# Recognition of Helicobacter ribonuclease P protein by a minibinder

The target is the protein component of ribonuclease P from Helicobacter: MKTLKNKAEFDLVYKNGKRYDRGCFRVYILLFSHSSLGERRLSFKERSALSHFISQKQNFYFGLSVSKKVGNAPVRNKIKRWFRAFCRNYESLLEGRAMIFVAKDFQSMEYALIQEEMLKILNKSCA

The starting design is a helical minibinder of 79 residues: NEEEKNEENLKNLKFLMKMIKHLIKALKRGDIRLAKFLYNYIKKQMGKVKPSSEEEKKIYREIKKLLKKAEKKLKKLEQ

The predicted pose of the binder on its target:
């Protein structure tokens, strides 16, 4: 599993990925082999990040955004482990994607919900 | 149109084949909770697909075969 490393990689995904809101979490998904992305105007740093992702096309990349407003450190770490577990359990479905998972609310979040909602999203966006 | 719908069916079946690979992986490591979820999920989605092309029917039959094998292993692990 590969993580997003720097601001340019995060910016690329935030600005160019499709946003999915699912109540307790949000996810941005950039399918970096998609032809429509190749037609977009990208900054130099964004284009460099995209080129890096394409050079590793069998991989997927993810970043986590879990605000302190969601909960204390044990709570935030649990949420992070849930997102990582999803990525590990479904890695072949994620290939060619760069993603950012954003936690919004712990009270209604659990692994089963993340799994269910992500499978709905991935089933629609299968490439 | 029918060609566009057939292309969507094929995408759905290929997605389900990837899900099958994860089901098999979960069974091999004894992750019964994940395996039960994946089995039920794939079985439910298979009921929604009506394969029409020879390619679709071939993939559909392969998924059904793998699901039967997974069901047998899942029942054995639950004993």
């Amino acid at each position: 599993m590969k993580t997003l490393k720097n601001k340019a990689e995060f910016d690329l995904v935030y600005k160019n990925g499709k946003r999915y809101d699912r109540g307790c979490f949000r996810v941005y998904i950039l399918l970096f082999s998609h032809s429509s992305l190749g037609e977009r105007r990208l900054s130099f740093k964004e284009r460099s990040a995209l080129s890096h992702f394409i050079s590793q096309k069998q991989n997927f990349y993810f970043g986590l955004s879990v605000s302190k407003k969601v909960g204390n450190a044990p709570v935030r770490n649990k949420i992070k482990r849930w997102f990582r577990a999803f990525c590990r359990n479904y890695e072949s479905l994620l290939e060619g994607r760069a993603m950012i998972f954003v936690a919004k609310d712990f009270q209604s979040m659990e692994y089963a919900l993340i799994q269910e909602e992500m499978l709905k999203i991935l089933n629609k966006s299968c490439a | 149109n029918e060609e566009e719908k057939n292309e969507e069916n094929l995408k759905n079946l290929k997605f389900l084949m990837k899900m099958i690979k994860h089901l098999i992986k979960a069974l091999k490591r004894g992750d019964i909770r994940l395996a039960k979820f994946l089995y039920n999920y794939i079985k439910k989605q298979m009921g929604k697909v009506k394969p029409s092309s020879e390619e679709e029917k071939k993939i559909y039959r392969e998924i059904k075969k793998l699901l039967k094998k997974a069901e047998k292993k899942l029942k054995k692990l639950e004993q």

The site is a largely helical surface of the target. Tyr90, Leu93, Leu119 and Leu122 offer hydrophobic packing, while Asn89, Ser92, Gln115, Glu116 and Asn123 supply polar groups. The binder faces it with its first two helices. All structures here are models, so every effect on binding is a prediction rather than a measurement.

Each mutant is compared with the reference, the best design up to that point. Substitutions always refer to the binder.

## H22P

His22, in the first helix, lies against target Asn89, Tyr90 and Glu91 and hydrogen-bonds to Ser92 and the Asn89 backbone. Proline brings a large predicted gain, and this mutant becomes the reference.

Pro22 rests on target Tyr90 and Leu93. Elsewhere, binder Asn12 gains a hydrogen bond to Asn123 and Lys21 meets Ser92, while Lys18 loses its packing on Leu93 and Met19 on Tyr90. Proline usually strains a helix, but here its compact, nonpolar ring may allow a better seating against the target.

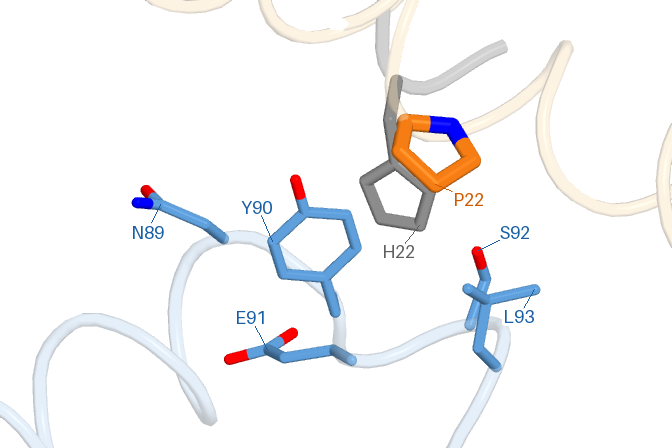
H22P beside target Asn89, Tyr90, Glu91, Ser92 and Leu93, with the old side chain gray, the new one orange and target residues blue. Here and below, any dashes link polar atoms that lie close in one sampled model; the discussion ignores those that don't recur across predictions.

## P22T

Threonine replaces the proline that sits on target Tyr90 and Leu93. The modelled interaction gets weaker, so Pro22 stays.

Thr22 reaches only Tyr90. Despite some new contacts nearby, binder Asn12 loses its bond to Asn123 and Lys25 its salt bridge to Glu91. Small size alone apparently does not reproduce the fit of proline.

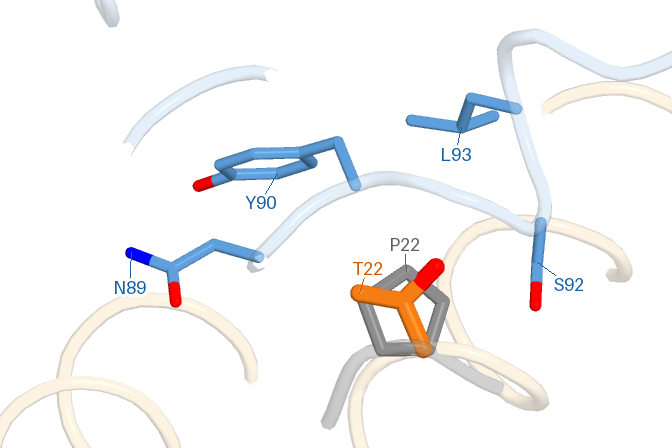
P22T with target Asn89, Tyr90, Ser92 and Leu93.

## K18E/L34E/F37N

Lys18 grazes target Ser92, Leu93 and Cys126. In the second helix, Leu34 touches Asn89, and Phe37 covers Gln115 and Leu119. The combination causes a large predicted loss and is dropped.

The model finds no reliable binding arrangement. Making two hydrophobic contact residues polar is a plausible cause, though the individual effects cannot be separated.

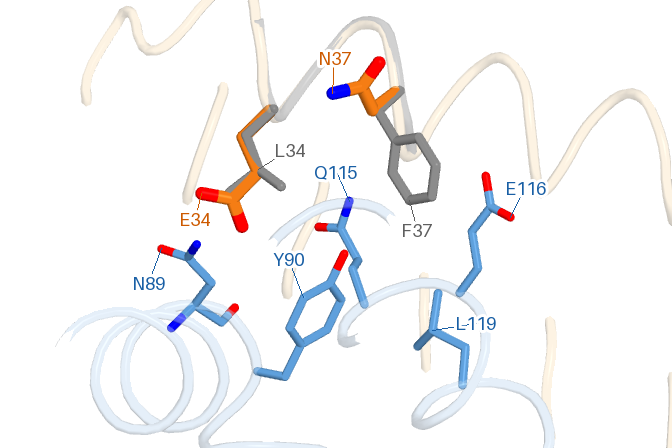
L34E and F37N, superimposed on the reference pose, with target Asn89, Tyr90, Gln115, Glu116 and Leu119.

## N1S

Asn1, at the binder's amino terminus, has no lasting contact with the target. Serine leaves predicted binding essentially unchanged and is not kept. It makes no stable contact either, as expected away from the interface.

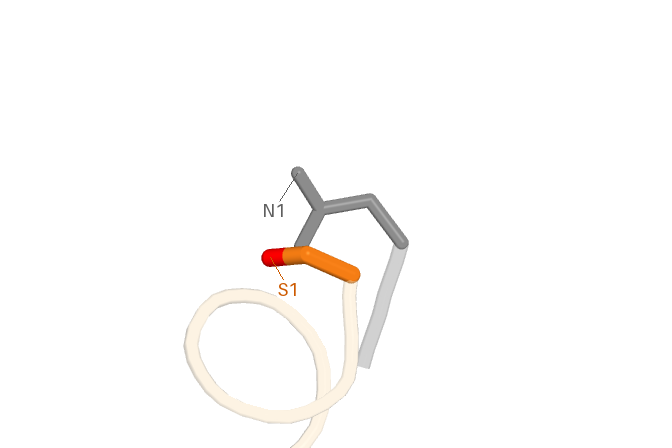
N1S, with no target residue near enough to be drawn.

## F15M

Phe15, in the first helix, lies against target Leu122, Asn123 and Cys126. The methionine mutant is a poorer predicted binder, and Phe15 is retained.

Met15 touches Leu93, Leu122 and Asn123, but the bond from binder Asn12 to Asn123 disappears. A flexible chain probably fills this space less well than a broad, rigid ring.

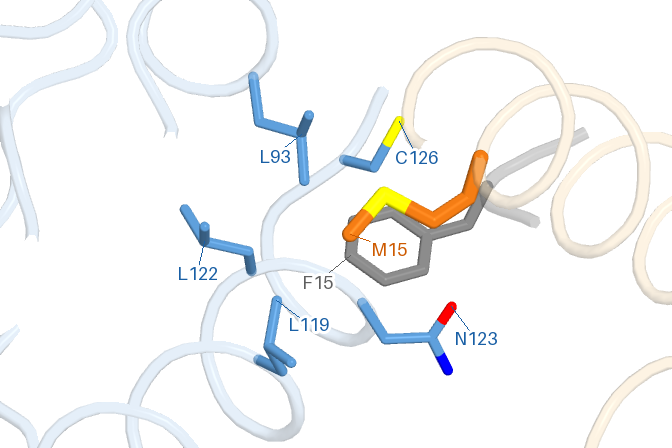
F15M among target Leu93, Leu119, Leu122, Asn123 and Cys126.

## K18R

Lys18 only brushes target Ser92, Leu93 and Cys126. Arginine is computed to be neutral, and the reference stands.

Arg18 packs against Leu93 and hydrogen-bonds to its backbone, but also approaches target Arg97. Repulsion between the positive charges may cancel the benefit.

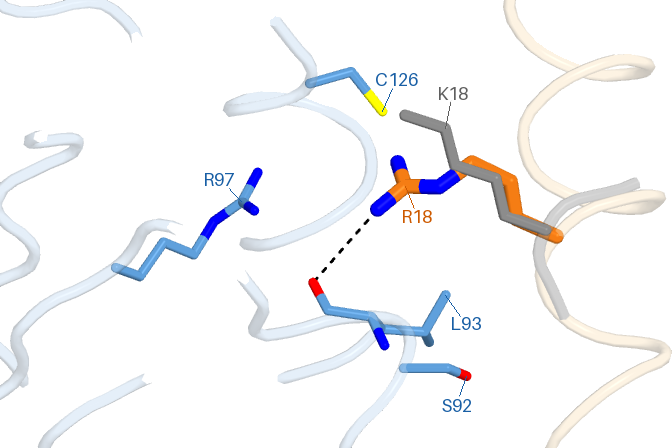
K18R near target Ser92, Leu93, Arg97 and Cys126.

## F37I

Isoleucine replaces the ring that covers target Gln115 and Leu119. The modelled interaction gets much weaker, so Phe37 remains.

No dependable pose emerges. Since isoleucine is also hydrophobic, the position seems to need the reach or flat shape of phenylalanine.

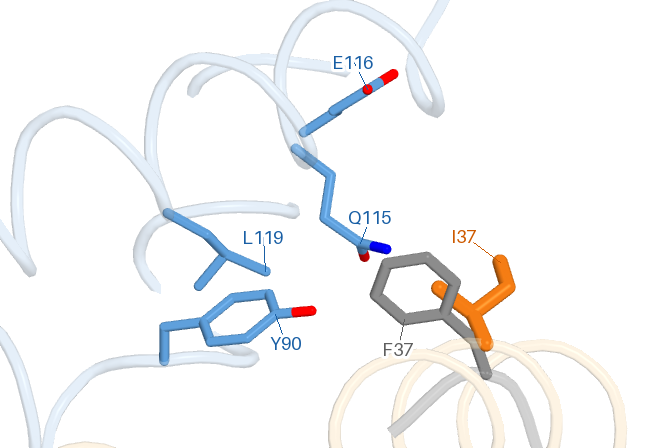
F37I with target Tyr90, Gln115, Glu116 and Leu119.

## K25D/L38I/E54K

Lys25 forms a salt bridge with target Glu91 and a hydrogen bond to the Arg88 backbone. Leu38 touches Tyr90, and Glu54, in the third helix, has no persistent contact. Together the substitutions are computed to be favorable, and all three enter the new reference.

Ile38 still meets Tyr90, neither Asp25 nor Lys54 engages the target steadily, and binder Phe37 loses contact with Leu119. These changes do not explain the gain, although they suggest that the salt bridge is dispensable.

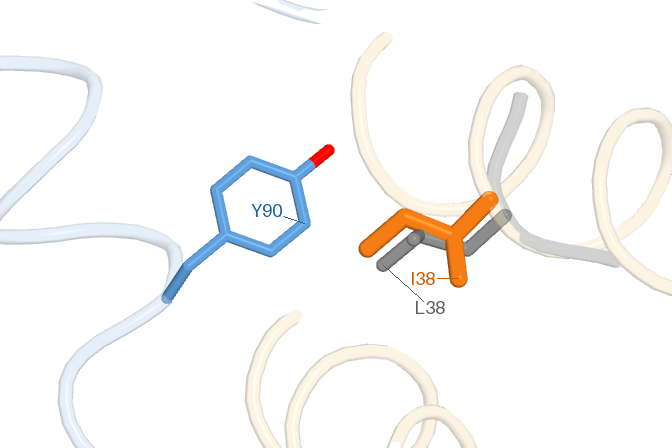
L38I against target Tyr90.

## K11Q/K18M/Y41F

Lys11 skims target Asn123, Lys124 and Cys126, Lys18 lightly touches the Leu93 region, and Tyr41 rests on Leu119. Predicted binding hardly moves, and the mutant is set aside.

Gln11 remains peripheral, Met18 packs against Leu93, and Phe41 contacts Glu116 as well as Leu119. The tyrosine hydroxyl appears unnecessary, at least in this combination.

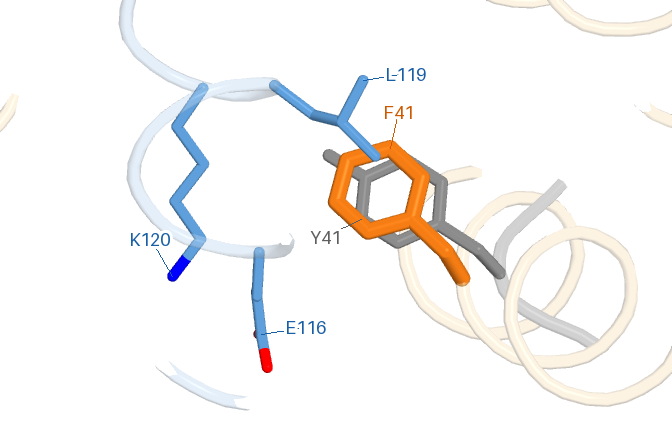
Y41F beside target Glu116, Leu119 and Lys120.

## L34N/Y41F/K44R

Leu34 lies on target Asn89 and Tyr90, Tyr41 lies on Leu119, and Lys44 has no steady partner. The modelled interaction is about as strong as before, so the reference is unchanged.

Asn34 hydrogen-bonds to Gln115, Arg44 forms a salt bridge with Glu116, and Phe41 touches Glu116 and Leu119. Binder Arg29 also bonds to Asn89, and Phe37 reaches Ala112. The new interactions may merely offset the lost leucine packing and the cost of shedding water.

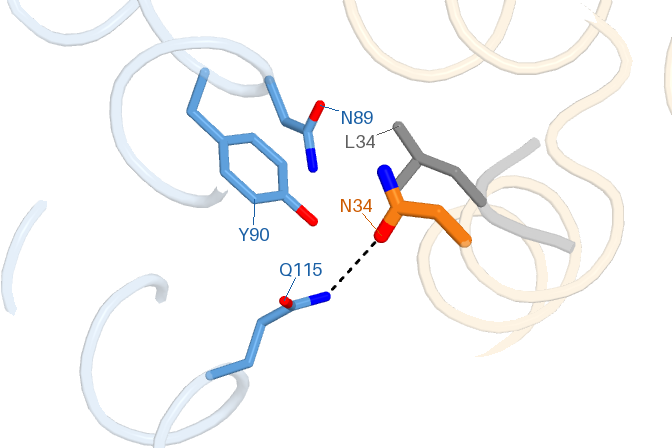
L34N with target Asn89, Tyr90 and Gln115.

## F15L/R29F/F37Y

Phe15 contacts target Leu119, Leu122 and Asn123, Arg29 just reaches Asn89, and Phe37 lies on Gln115. This mutant is a much poorer predicted binder and is discarded.

The model cannot place it with confidence. Both phenylalanines have already proved sensitive, so either change could be responsible, and a contribution from Phe29 cannot be excluded.

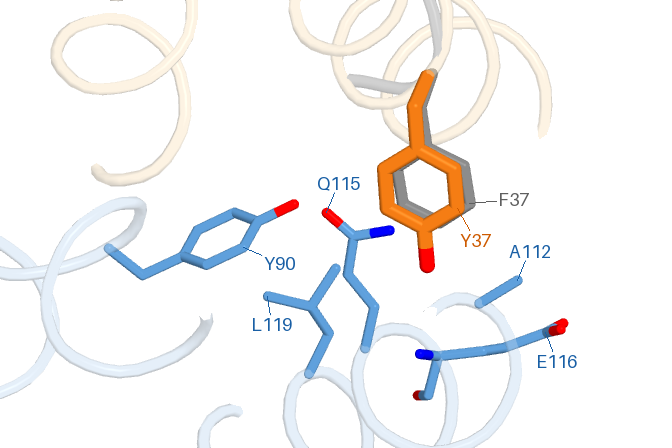
F37Y, overlaid on the reference pose, with target Tyr90, Ala112, Gln115, Glu116 and Leu119.

## F15V

Valine takes the place of the ring set against target Leu119, Leu122 and Asn123. A large predicted loss follows, and Phe15 stays.

Val15 scarcely reaches Leu93, Leu122 and Asn123. Binder Phe37 regains Leu119, but Asn12 loses its bond to Asn123 and Pro22 leaves Leu93. An underfilled site at position 15 seems to unsettle contacts along the first helix.

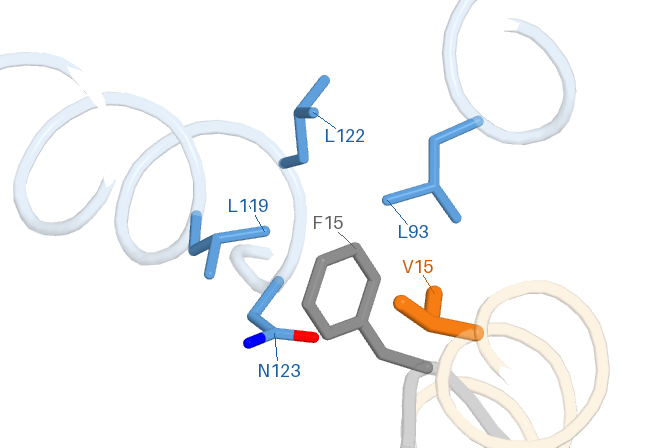
F15V among target Leu93, Leu119, Leu122 and Asn123.

## K18I/F37K/I38M

Lys18 sits loosely by target Leu93, Phe37 touches Gln115, and Ile38 touches Tyr90. The set is computed to be strongly unfavorable and is not adopted.

No well-defined complex results. Exchanging the ring at position 37 for a charged chain is a likely contributor, given the F37I result, but the other substitutions may matter too.

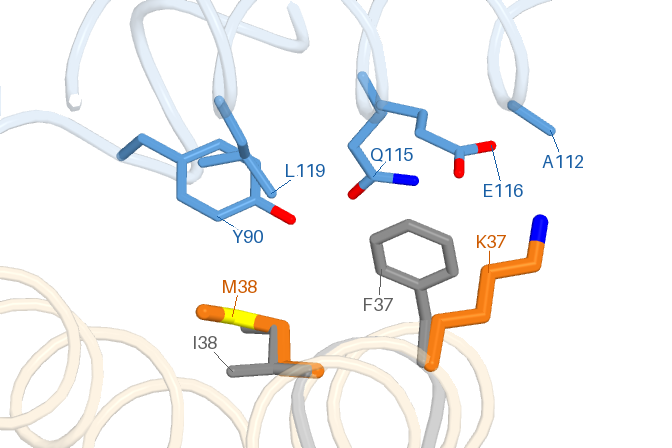
F37K and I38M, placed on the reference pose, with target Tyr90, Ala112, Gln115, Glu116 and Leu119.

## F15M/P22N/L34V

Phe15 rests on target Leu119, Leu122 and Asn123, Pro22 on Tyr90 and Leu93, and Leu34 on Asn89 and Tyr90. The modelled interaction weakens, and the reference holds.

Met15 trades Leu119 for Leu93, and Val34 keeps only Asn89. Asn22 contacts Asn89, Tyr90 and Ser92 and bonds to the Ser92 backbone, but misses Leu93. F15M was unfavorable alone, so the loss cannot simply be assigned to Asn22.

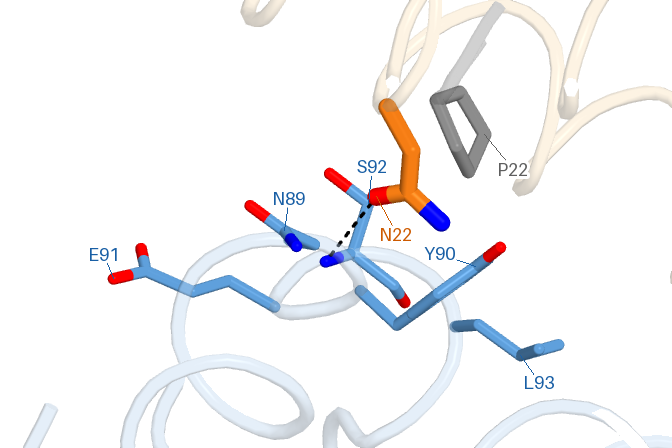
P22N beside target Asn89, Tyr90, Glu91, Ser92 and Leu93.

## F15I

Isoleucine replaces Phe15 where it meets target Leu119, Leu122 and Asn123. The predicted loss is large, and the substitution is rejected.

Ile15 packs only against Asn123. As with valine, binder Asn12 loses its hydrogen bond and Pro22 leaves Leu93, while Phe37 regains Leu119. Short, β-branched side chains apparently cannot reach the target leucines as well as phenylalanine or even methionine.

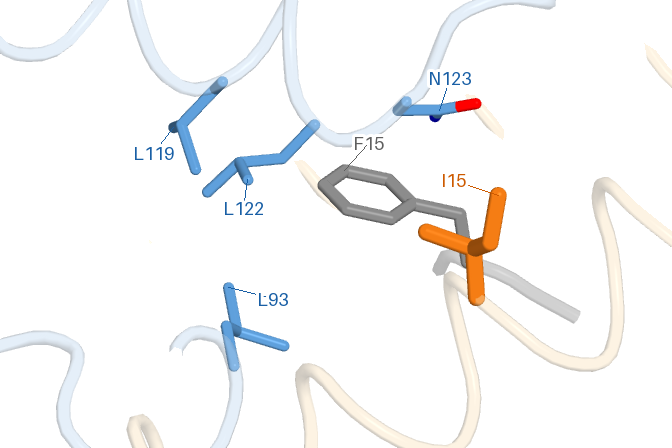
F15I with target Leu93, Leu119, Leu122 and Asn123.

## K18I/K21R/I38L

Lys18 grazes target Ser92, Leu93 and Cys126, Lys21 lies against Ser92, and Ile38 meets Tyr90. The result is a far poorer predicted binder, which is not carried forward.

Ile18 packs against Leu93, while Arg21 and Leu38 keep their predecessors' partners, so the contacts leave the loss unexplained. Restoring Leu38 may undo part of the earlier gain, but neither mutant isolates that position.

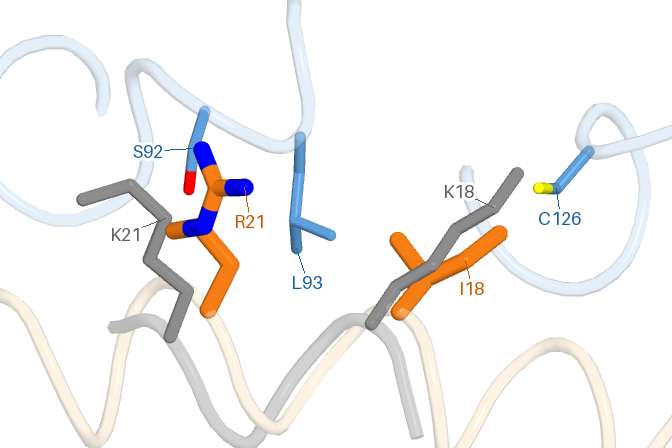
K18I and K21R near target Ser92, Leu93 and Cys126.

## The final design

The best design carries H22P/K25D/L38I/E54K. It is a far better predicted binder than the start, and its interface is modelled with confidence.

Its sequence is: NEEEKNEENLKNLKFLMKMIKPLIDALKRGDIRLAKFIYNYIKKQMGKVKPSSKEEKKIYREIKKLLKKAEKKLKKLEQ

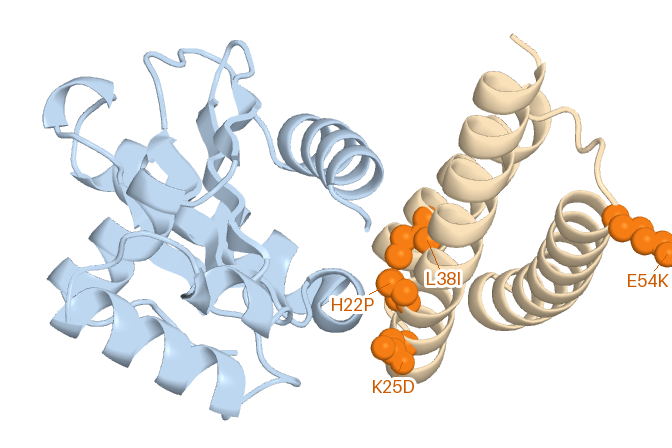
The final complex, with the target pale blue, the binder pale orange and the side chains that differ from the start as orange spheres.

## What this target wants from a binder

The predictions favor close, shape-matched packing from two helices. On the first, binder position 15 prefers phenylalanine against target Leu119, Leu122 and Asn123, and position 22 prefers proline against Tyr90 and Leu93. Binder Met19 spans Leu93 and Leu119, Asn12 bonds to Asn123, and Lys21 touches Ser92, although none of these was varied alone.

On the second helix, the models favor phenylalanine at position 37, against target Gln115. Binder Ile38 on Tyr90 and Leu34 on Asn89 and Tyr90 extend the packing, though the evidence for them comes only from combinations, and Asn34 is tolerated in one. At position 41, either tyrosine or phenylalanine appears to suit target Leu119.

The predictions argue against aliphatic replacements for either phenylalanine, especially β-branched ones, and against histidine or threonine in place of Pro22. Added hydrogen bonds and salt bridges at the rim bring no clear computed benefit here, and are unlikely to make up for poorer packing at the center.